The binder covered a mostly helical surface of a pyridoxal phosphate homeostasis protein from Parabasalia, where small and hydrophobic side chains lay beside charged ones.

Target: MTESHVAENYKHINEIVKNLSSTAHLVCVSKTKPIEDLKQVFEAGGRIFGENYVDEIITKGPQLPDAQFHMIGHLQSNKVAKLCKVENLVMIQSIDSKELATKVDKQYVNRKPLEVLIQINTSAEPQKSGIANGAEASELAKFIVENCHNLKFRGVMTIGETGEASRDFACLVEERRRIAGELGMKPEDLELSMGMSADYELALKMGATFVRVGSSIFGPRIYPNKK

Starting binder, an 81-residue minibinder: SIREEIIRLFEAWVKALREGNDKEAHRLGMILAKKIRNAQKSGLIREDEEEFKIMLAIARAFAEEYREKNGLPPYSAVENQ

The two are predicted to dock like this:
């Protein structure tokens, strides 16, 4: 019997990730994909799934209880309460305001703090997702650490701009370095979530600790079956 | 002090990148890469210090991209000059 194409794609991508970084984690971006695809990736060794939409985490999370789910998309305030009830939600990567952080902090009533990343806009376009870099990003990180006792600040994330990978990744590395220093931490104590299907190899070489790969795993068969 | 110099140079390099000043970013990135490598060769910075290892990798990656885009010899061909 042949292994599914998503399982084969996952194994190939995961091998590249492990060859480029002994410590980075592959986030399998499963937005819009049926639970059967996630189960095939899980059977192949995948353990971390990233979702853009709260309703998909609510549906998929319970069906794969041994997997870890990350919320990586825009989080609407009115969806926070439902999101926080998902038992295998382990991280929100897309915190971009004090208001959102406060809402999540109030709604998350678990014994173990929820790990969060702040999403930083590393592009030149102010309308792009994420909090502005510099003082605003620093203030948000400090606010979470000092005021959000149900959350644990773990690092920074960017989506970036198509064609600007080197700029976006360099900017995020500098943001992590600066924020870590302001918190009395080493930069490597904070996560660096950057890199997607088109540029995750570059991101790993530039120090990414999470890479978020969707279409290269869940898209068409890329690698022939070698049986 | 060498670490402080490298960090200041990295900050200036990122600033040039944010401003879209690719020529200045290339100039600063080349200087940054050389300064880190020289500090590693002389033992002032260990090669396993993660922060500087990442800075060096980023500077090299950007230099390769810039030089390819502009028809220049690859950074790997000029790194030791």
């Amino acid at each position: 019997m042949t292994e599914s194409h998503v399982a084969e794609n996952y194994k190939h991508i995961n091998e590249i990730v492990k060859n480029l970084s002994s410590t980075a984690h592959l986030v399998c971006v499963s937005k819009t994909k049926p639970i059967e695809d996630l189960k095939q990736v899980f059977e192949a060794g995948g353990r971390i799934f990233g979702e853009n939409y709260v309703d998909e985490i609510i549906t998929k999370g319970p069906q794969l209880p041994d997997a870890q789910f990350h919320m990586i998309g825009h989080l609407q305030s009115n969806k926070v309460a439902k999101l926080c009830k998902v038992e295998n939600l382990v991280m929100i990567q897309s915190i971009d305001s004090k208001e959102l952080a406060t809402k999540v902090d109030k709604q998350y009533v678990n014994r173990k703090p929820l790990e969060v990343l702040i999403q930083i806009n590393t592009s030149a376009e102010p309308q792009k997702s994420g909090i502005a870099n510099g003082a605003e990003a620093s203030e948000l990180a400090k606010f979470i650490v000092e005021n959000c006792h149900n959350l644990k600040f773990r690092g920074v994330m960017t989506i970036g701009e198509t064609g600007e990978a080197s700029r976006d990744f360099a900017c995020l590395v500098e943001e992590r370095r600066r924020i870590a220093g302001e918190l009395g931490m080493k930069p490597e104590d904070l996560e660096l979530s950057m890199g997607m299907s088109a540029d995750y190899e570059l991101a790993l070489k530039m120090g990414a600790t999470f890479v978020r790969v969707g279409s290269s795993i869940f898209g068409p068969r890329i690698y022939p079956n070698k049986k | 002090s060498i670490r402080e110099e490298i960090i200041r140079l990295f900050e200036a390099w990122v600033k040039a990148l944010r401003e879209g000043n690719d020529k200045e970013a290339h100039r600063l990135g080349m200087i940054l890469a050389k300064k880190i490598r020289n500090a590693q060769k002389s033992g002032l910075i260990r090669e396993d210090e993660e922060e500087f290892k990442i800075m060096l990798a980023i500077a090299r990656a950007f230099a390769e991209e810039y030089r390819e885009k502009n028809g220049l010899p690859p950074y790997s061909a000029v790194e030791n000059q």

The binder's first and third helices faced the target's Ala170, Cys171, Val173 and Met206, with Glu174 and Arg177 alongside. Below, residues numbered above 100 belong to the target, and all others to the binder. Every structure and every effect on binding was a computational prediction, and nothing was measured. Each variant was compared with the template, the best design up to that point.

The binding outlook for N38E+I54Q was likely neutral. Gln54, on the third helix, kept the contacts Ile54 had made with the target's Val173 and Gly207, and added hydrogen bonds to Arg176 and the Met206 backbone. However, Ile7 lost touch with Arg177. Position 38, on the second helix, made no lasting contact either way. The extra hydrogen bonds brought no net gain, and the starting design remained the template.

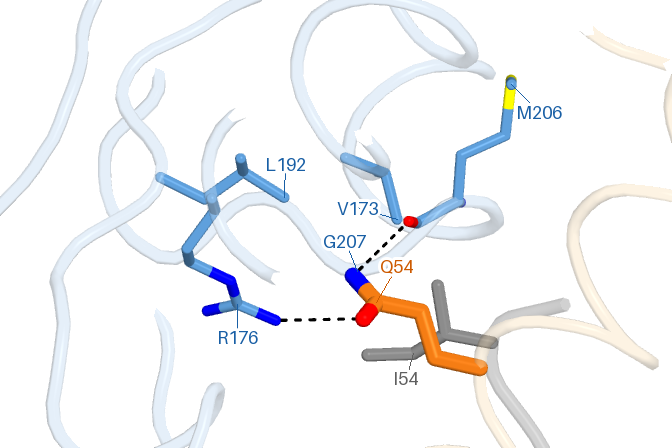
I54Q near the target's Val173, Arg176, Met206 and Gly207, with the old side chain gray, the new one orange and target residues blue. Each close-up shows one of several predicted models, with close polar atoms joined by dashes; the description keeps to bonds found in a majority of the models.

With L17M+I54R introduced, binding was predicted to weaken sharply. Leu17, on the first helix, had only grazed the target's Arg167 and Ala170, while Ile54 had rested against Val173 and Gly207. The variant could not be placed reliably on the target. Arginine at 54 may have been repelled by nearby Arg176, though Met17 could also have contributed.

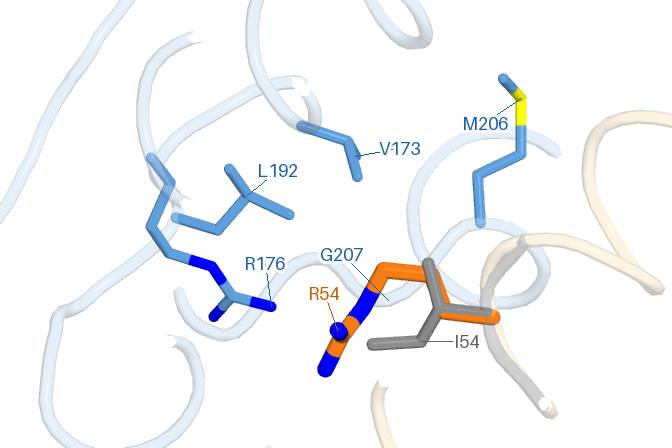
I54R laid onto the earlier pose, near the target's Val173, Arg176 and Met206.

Engineered into the template, E50D+E51K was expected to loosen binding greatly. On the third helix, Glu50 had lain against the target's Glu188, and Glu51 against Arg177 and Pro187. No dependable complex emerged. Reversing the charge at 51 plausibly set it against Arg177, but the shortening of side chain 50 was not tested separately.

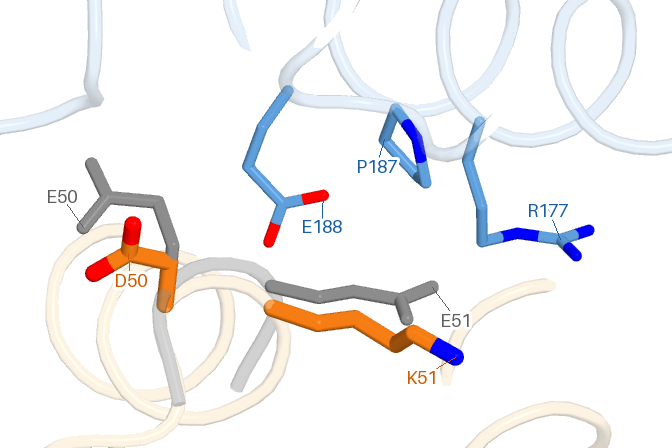
E50D and E51K with the target's Arg177, Pro187 and Glu188.

For E50R+A57Q, the computed binding call was much weaker than the template. Arginine at 50 might have seemed a natural partner for the target's Glu188, yet the binder found no convincing position. Ala57 had just brushed Lys205, and glutamine may have been too large for that spot on the third helix.

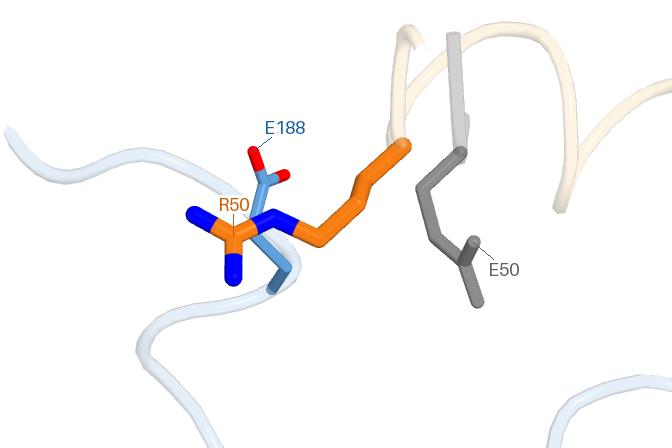
E50R beside the target's Glu188.

The binding outlook for I7E+I54M was likely negative. Ile7, on the first helix, had leaned on the target's Arg177, and Ile54 on Val173 and Gly207. Glutamate offered a complementary charge and methionine kept a hydrophobic side chain, but the placement became uncertain, leaving no new contacts to explain the loss.

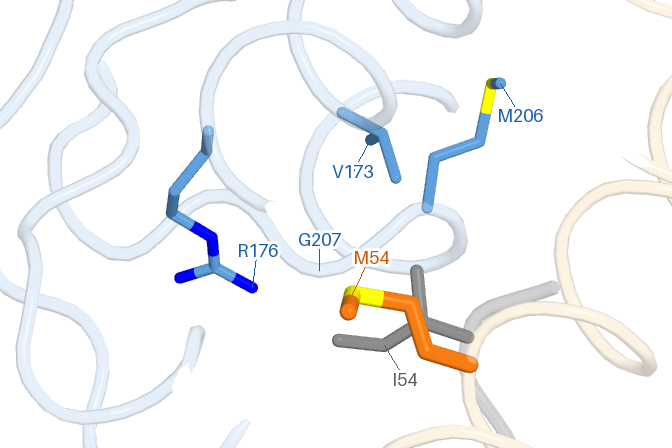
I54M among the target's Val173, Arg176, Met206 and Gly207.

When F10I+I58L was introduced, predicted binding fell steeply. Both positions were central: Phe10 had covered the target's Val173 and Glu174, and Ile58 had met Ala170, Val173 and Met206. Although both replacements were hydrophobic, no trustworthy arrangement was found. This suggested that shape mattered here as well as hydrophobicity.

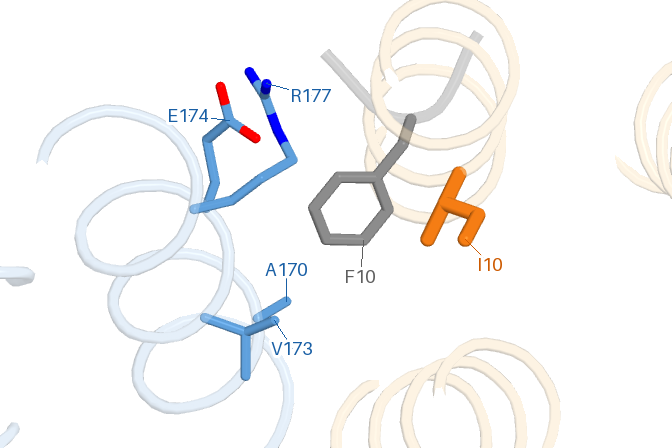
F10I laid onto the earlier pose, near the target's Ala170, Val173, Glu174 and Arg177.

Built into the template, E11K+L17D was predicted to loosen binding severely. Glu11, on the first helix, had formed a salt bridge with the target's Arg177 while sitting close to the like-charged Glu174. Lysine would merely have swapped which neighbor attracted and which repelled, and Asp17 put a charge where leucine had skimmed Arg167 and Ala170. Either could have cost the variant its defined placement.

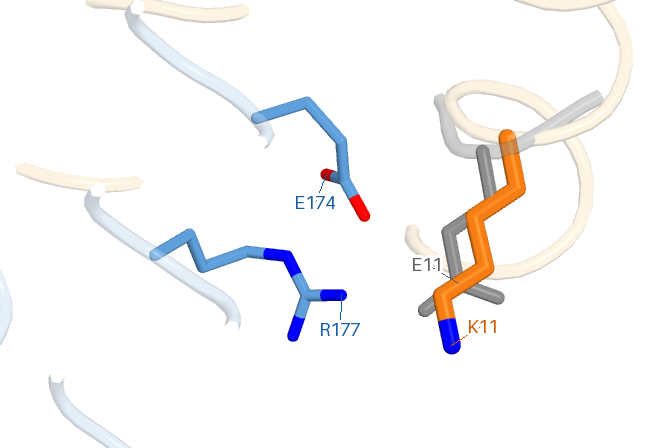
E11K with the target's Glu174 and Arg177.

For K53R+A77E, the computed call was improved binding. Neither position 53, on the third helix, nor position 77, in a loop, touched the target consistently before or after. Elsewhere, Ile54 gained contact with Met206, while Glu50 left Glu188 and Glu51 left Pro187. These shifts did not clearly explain the gain. Both mutations were carried into the new template.

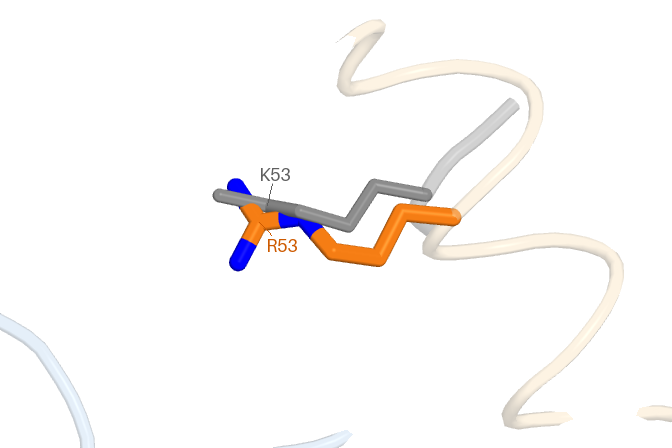
K53R, with no target residue near enough to be drawn.

The binding outlook for I7K+I58H was likely strongly negative. Lysine brought a positive charge to where Ile7 had met the target's Arg177. Histidine put a polar ring where Ile58 had fitted against Ala170, Val173 and Met206. Repulsion and crowding were both plausible, but the modelled complex was too uncertain to show either.

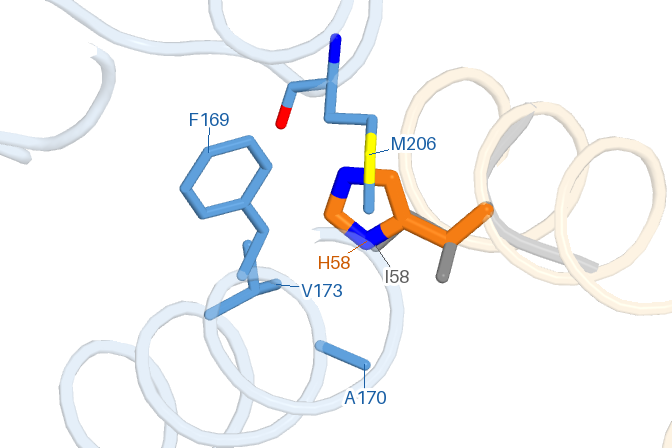
I58H laid onto the earlier pose, near the target's Phe169, Ala170, Val173 and Met206.

With E11S+I58V introduced, binding was predicted to improve. Ser11 gave up the salt bridge but hydrogen-bonded to both Glu174 and Arg177 of the target. A hydroxyl can donate and accept hydrogen bonds, so it probably suited this oppositely charged pair without repelling either. The smaller Val58 kept only the Met206 contact. Glu50 and Glu51 regained Glu188 and Pro187, and Ile54 lost Met206. The mutations shared the credit, and this variant became the template.

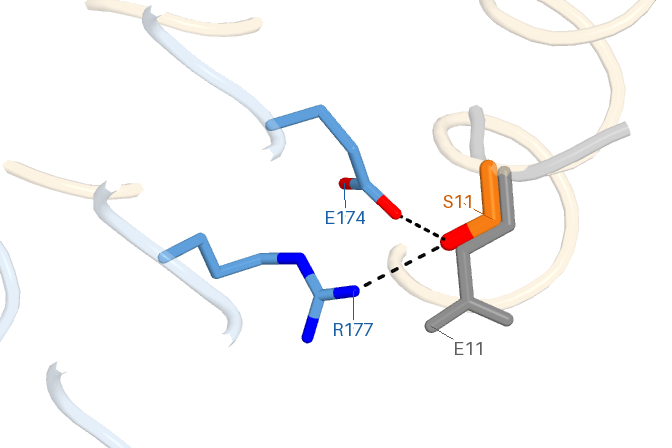
E11S with the target's Glu174 and Arg177.

Engineered into this template, R18L+V58T was expected to loosen binding greatly. Arg18, on the first helix, had hydrogen-bonded to the backbone of the target's Thr122 and Ser123 and lain against Cys171. The binder now sat differently, with Leu18 against Leu202 and Thr58 against Ala170 instead of Met206. Leucine could not make those hydrogen bonds, so an anchor may have been lost, although the added polarity at 58 was also suspect.

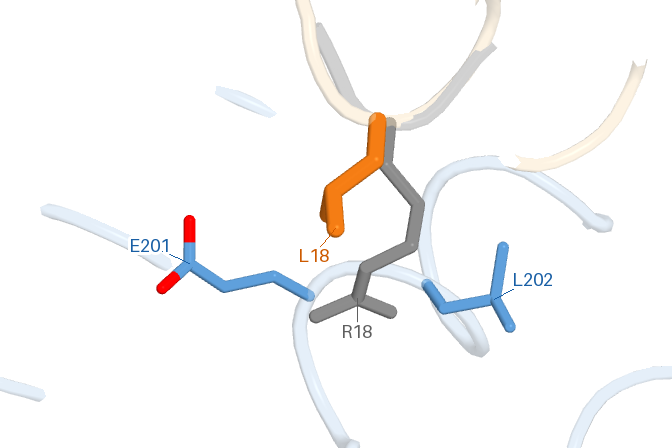
R18L near the target's Glu201 and Leu202, with the old binder laid onto the new pose.

For E50N+M55I, the computed call was far weaker binding. Glu50 had touched the target's Glu188, and Met55, also on the third helix, had reached Arg177. Both replacements were shorter, and isoleucine's branch near the backbone might have disturbed the helix. With no credible docking, the cause stayed open.

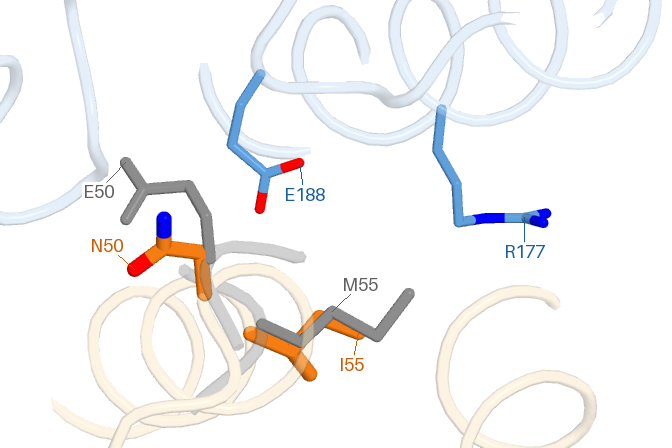
E50N and M55I with the target's Arg177 and Glu188.

The binding outlook for E50P+V58I was likely very negative. Pro50 still touched the target's Glu188, and Ile58 added Val173 to its Met206 contact, but Arg18 lost its hydrogen bonds to Thr122 and Ser123. Proline may have strained the third helix, or the extra bulk at 58 may have shifted the binder.

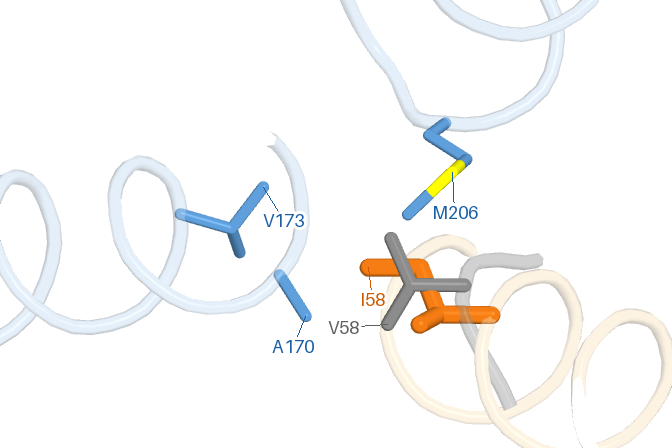
V58I among the target's Ala170, Val173 and Met206.

When S11R+I54A was introduced, predicted binding dropped sharply. Arg11 replaced serine's hydrogen bonds with a salt bridge to the target's Glu174, at the price of sitting near the like-charged Arg177. Ala54 only skimmed Val173, Arg176 and Met206, whereas isoleucine had nestled against Val173 and Gly207. Charge conflict and poorer packing probably both counted.

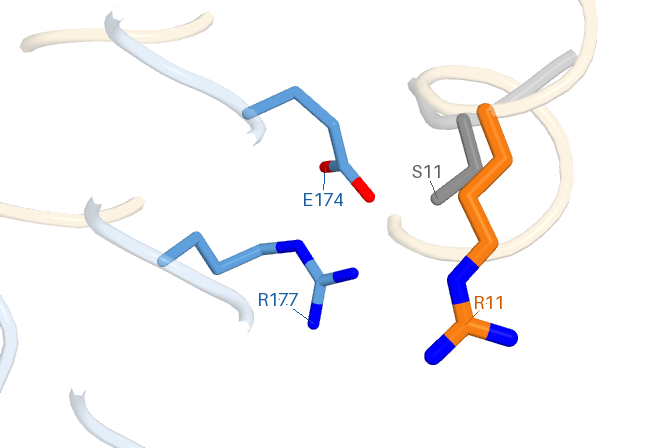
S11R with the target's Glu174 and Arg177.

Built into the template, I7Q+F10Y was predicted to loosen binding. Gln7 kept only a faint contact with the target's Arg177. Tyr10 hydrogen-bonded to the Ala170 backbone and stayed against Glu174, but no longer covered Val173. Arg18 picked up Asn133, and Glu51 lost Pro187. The new hydrogen bond apparently did not repay the lost hydrophobic contact.

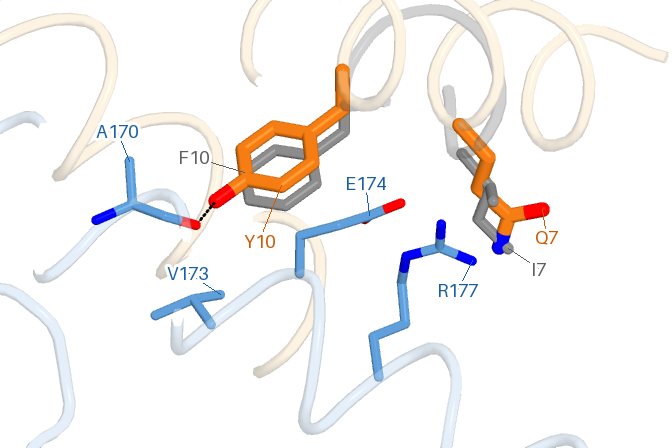
F10Y and I7Q with the target's Ala170, Val173, Glu174 and Arg177.

For K23A+V58G, the computed call was greatly improved binding. Position 23, on the second helix, had no lasting target contact before or after, and Gly58 merely grazed Ser166 and Met206. The gains lay along the first helix: Phe10 reached Ala170, Leu17 met Arg167, and Arg18 met Asn133. Meanwhile, Glu50 and Glu51 let go of Glu188, Arg177 and Pro187. Removing the side chain at 58 may have let the binder settle closer, though K23A was not tested apart. Both mutations entered the template.

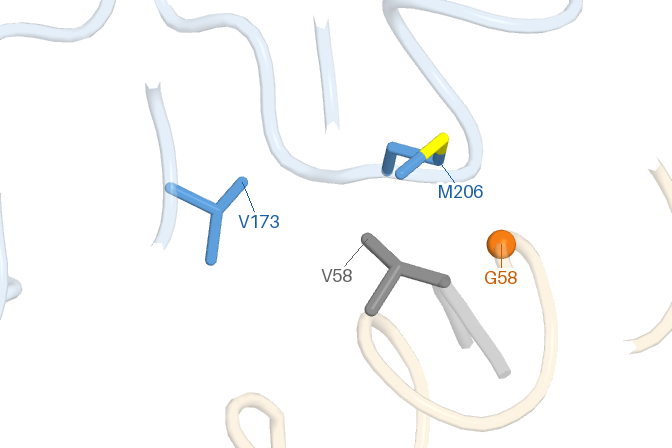
V58G near the target's Val173 and Met206.

The binding outlook for S11E+G58I, which restored two starting residues, was likely strongly negative. Glu11 recovered its salt bridge to the target's Arg177, along with its unfavorable closeness to Glu174. Ile58 again met Ala170, Val173 and Met206, and Glu51 returned to Arg177. However, Phe10 lost Ala170, Ile54 lost Met206, and Ala57 lost Lys205. This fitted the idea that a large residue at 58 propped its neighbors away from the target.

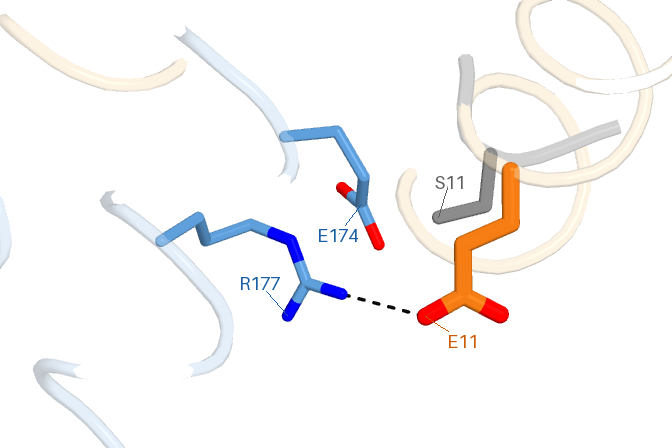
S11E with the target's Glu174 and Arg177.

With S11R+P73I introduced, binding was predicted to weaken. Arg11 again paired with the target's Glu174 while lying near the positive Arg177. Position 73, in a loop, made no steady contact as either residue. The exchange of serine's hydrogen bonds for a charge conflict was the likelier cause, although a loop effect could not be excluded.

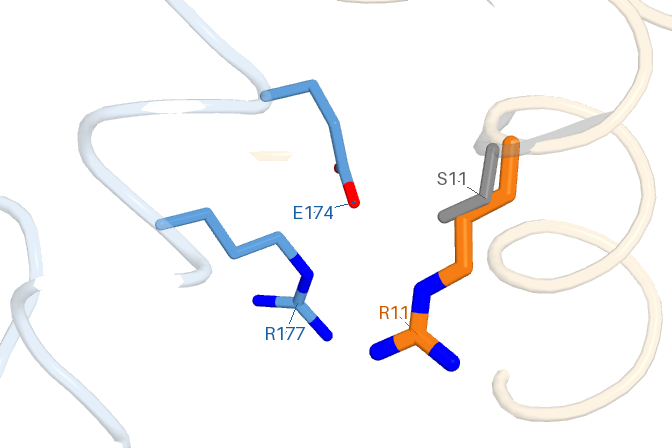
S11R beside the target's Glu174 and Arg177.

The best design overall was the K23A+V58G variant, which differed from the start by E11S+K23A+K53R+I58G+A77E. It was predicted to bind far better than the starting design, with a confidently modelled interface.

Final binder: SIREEIIRLFSAWVKALREGNDAEAHRLGMILAKKIRNAQKSGLIREDEEEFRIMLAGARAFAEEYREKNGLPPYSEVENQ

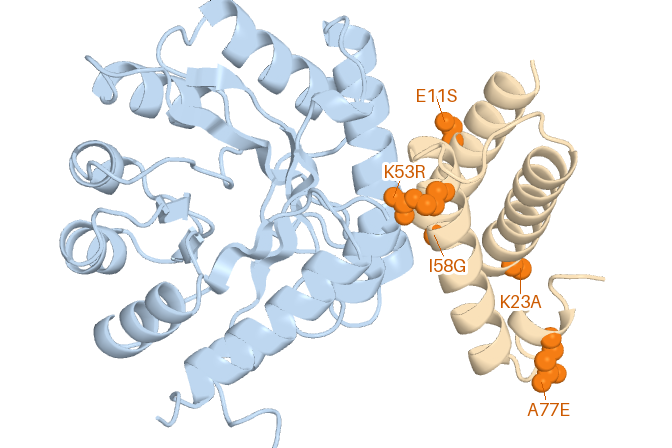
The final complex, with the target pale blue, the binder pale orange and side chains that differ from the start as orange spheres.

The predictions favored hydrophobic coverage of the target's Ala170, Cys171 and Val173, supplied by the binder's Phe10, Trp13 and Val14. Ile7 against Arg177, Leu17 against Arg167, and Arg18 against Asn133 and Cys171 completed the first helix's face. Opposite Glu174 and Arg177, they favored a small, neutral hydrogen-bonding residue, Ser11.

On the third helix, they favored a substantial, uncharged side chain at 54 to meet Val173, Met206 and Gly207. Isoleucine served, and glutamine was tolerated, though the methionine variant fared worse. Small residues followed: Ala57 against Lys205, Gly58 near Met206, and Ala61 against Leu202. Arg53 and Glu65 added hydrogen bonds to the Lys205 backbone and Ser166.

The predictions argued against either charge at 11, bulk at 58, alanine or arginine at 54, and replacing Ile7, Phe10, Leu17 or Arg18. Every variant that changed Glu50 also fared badly, although it made no steady contact in the final complex. Because mutations always came in pairs, these preferences remained inferences. Overall, the predictions favored a close fit of both helices over added salt bridges or larger side chains.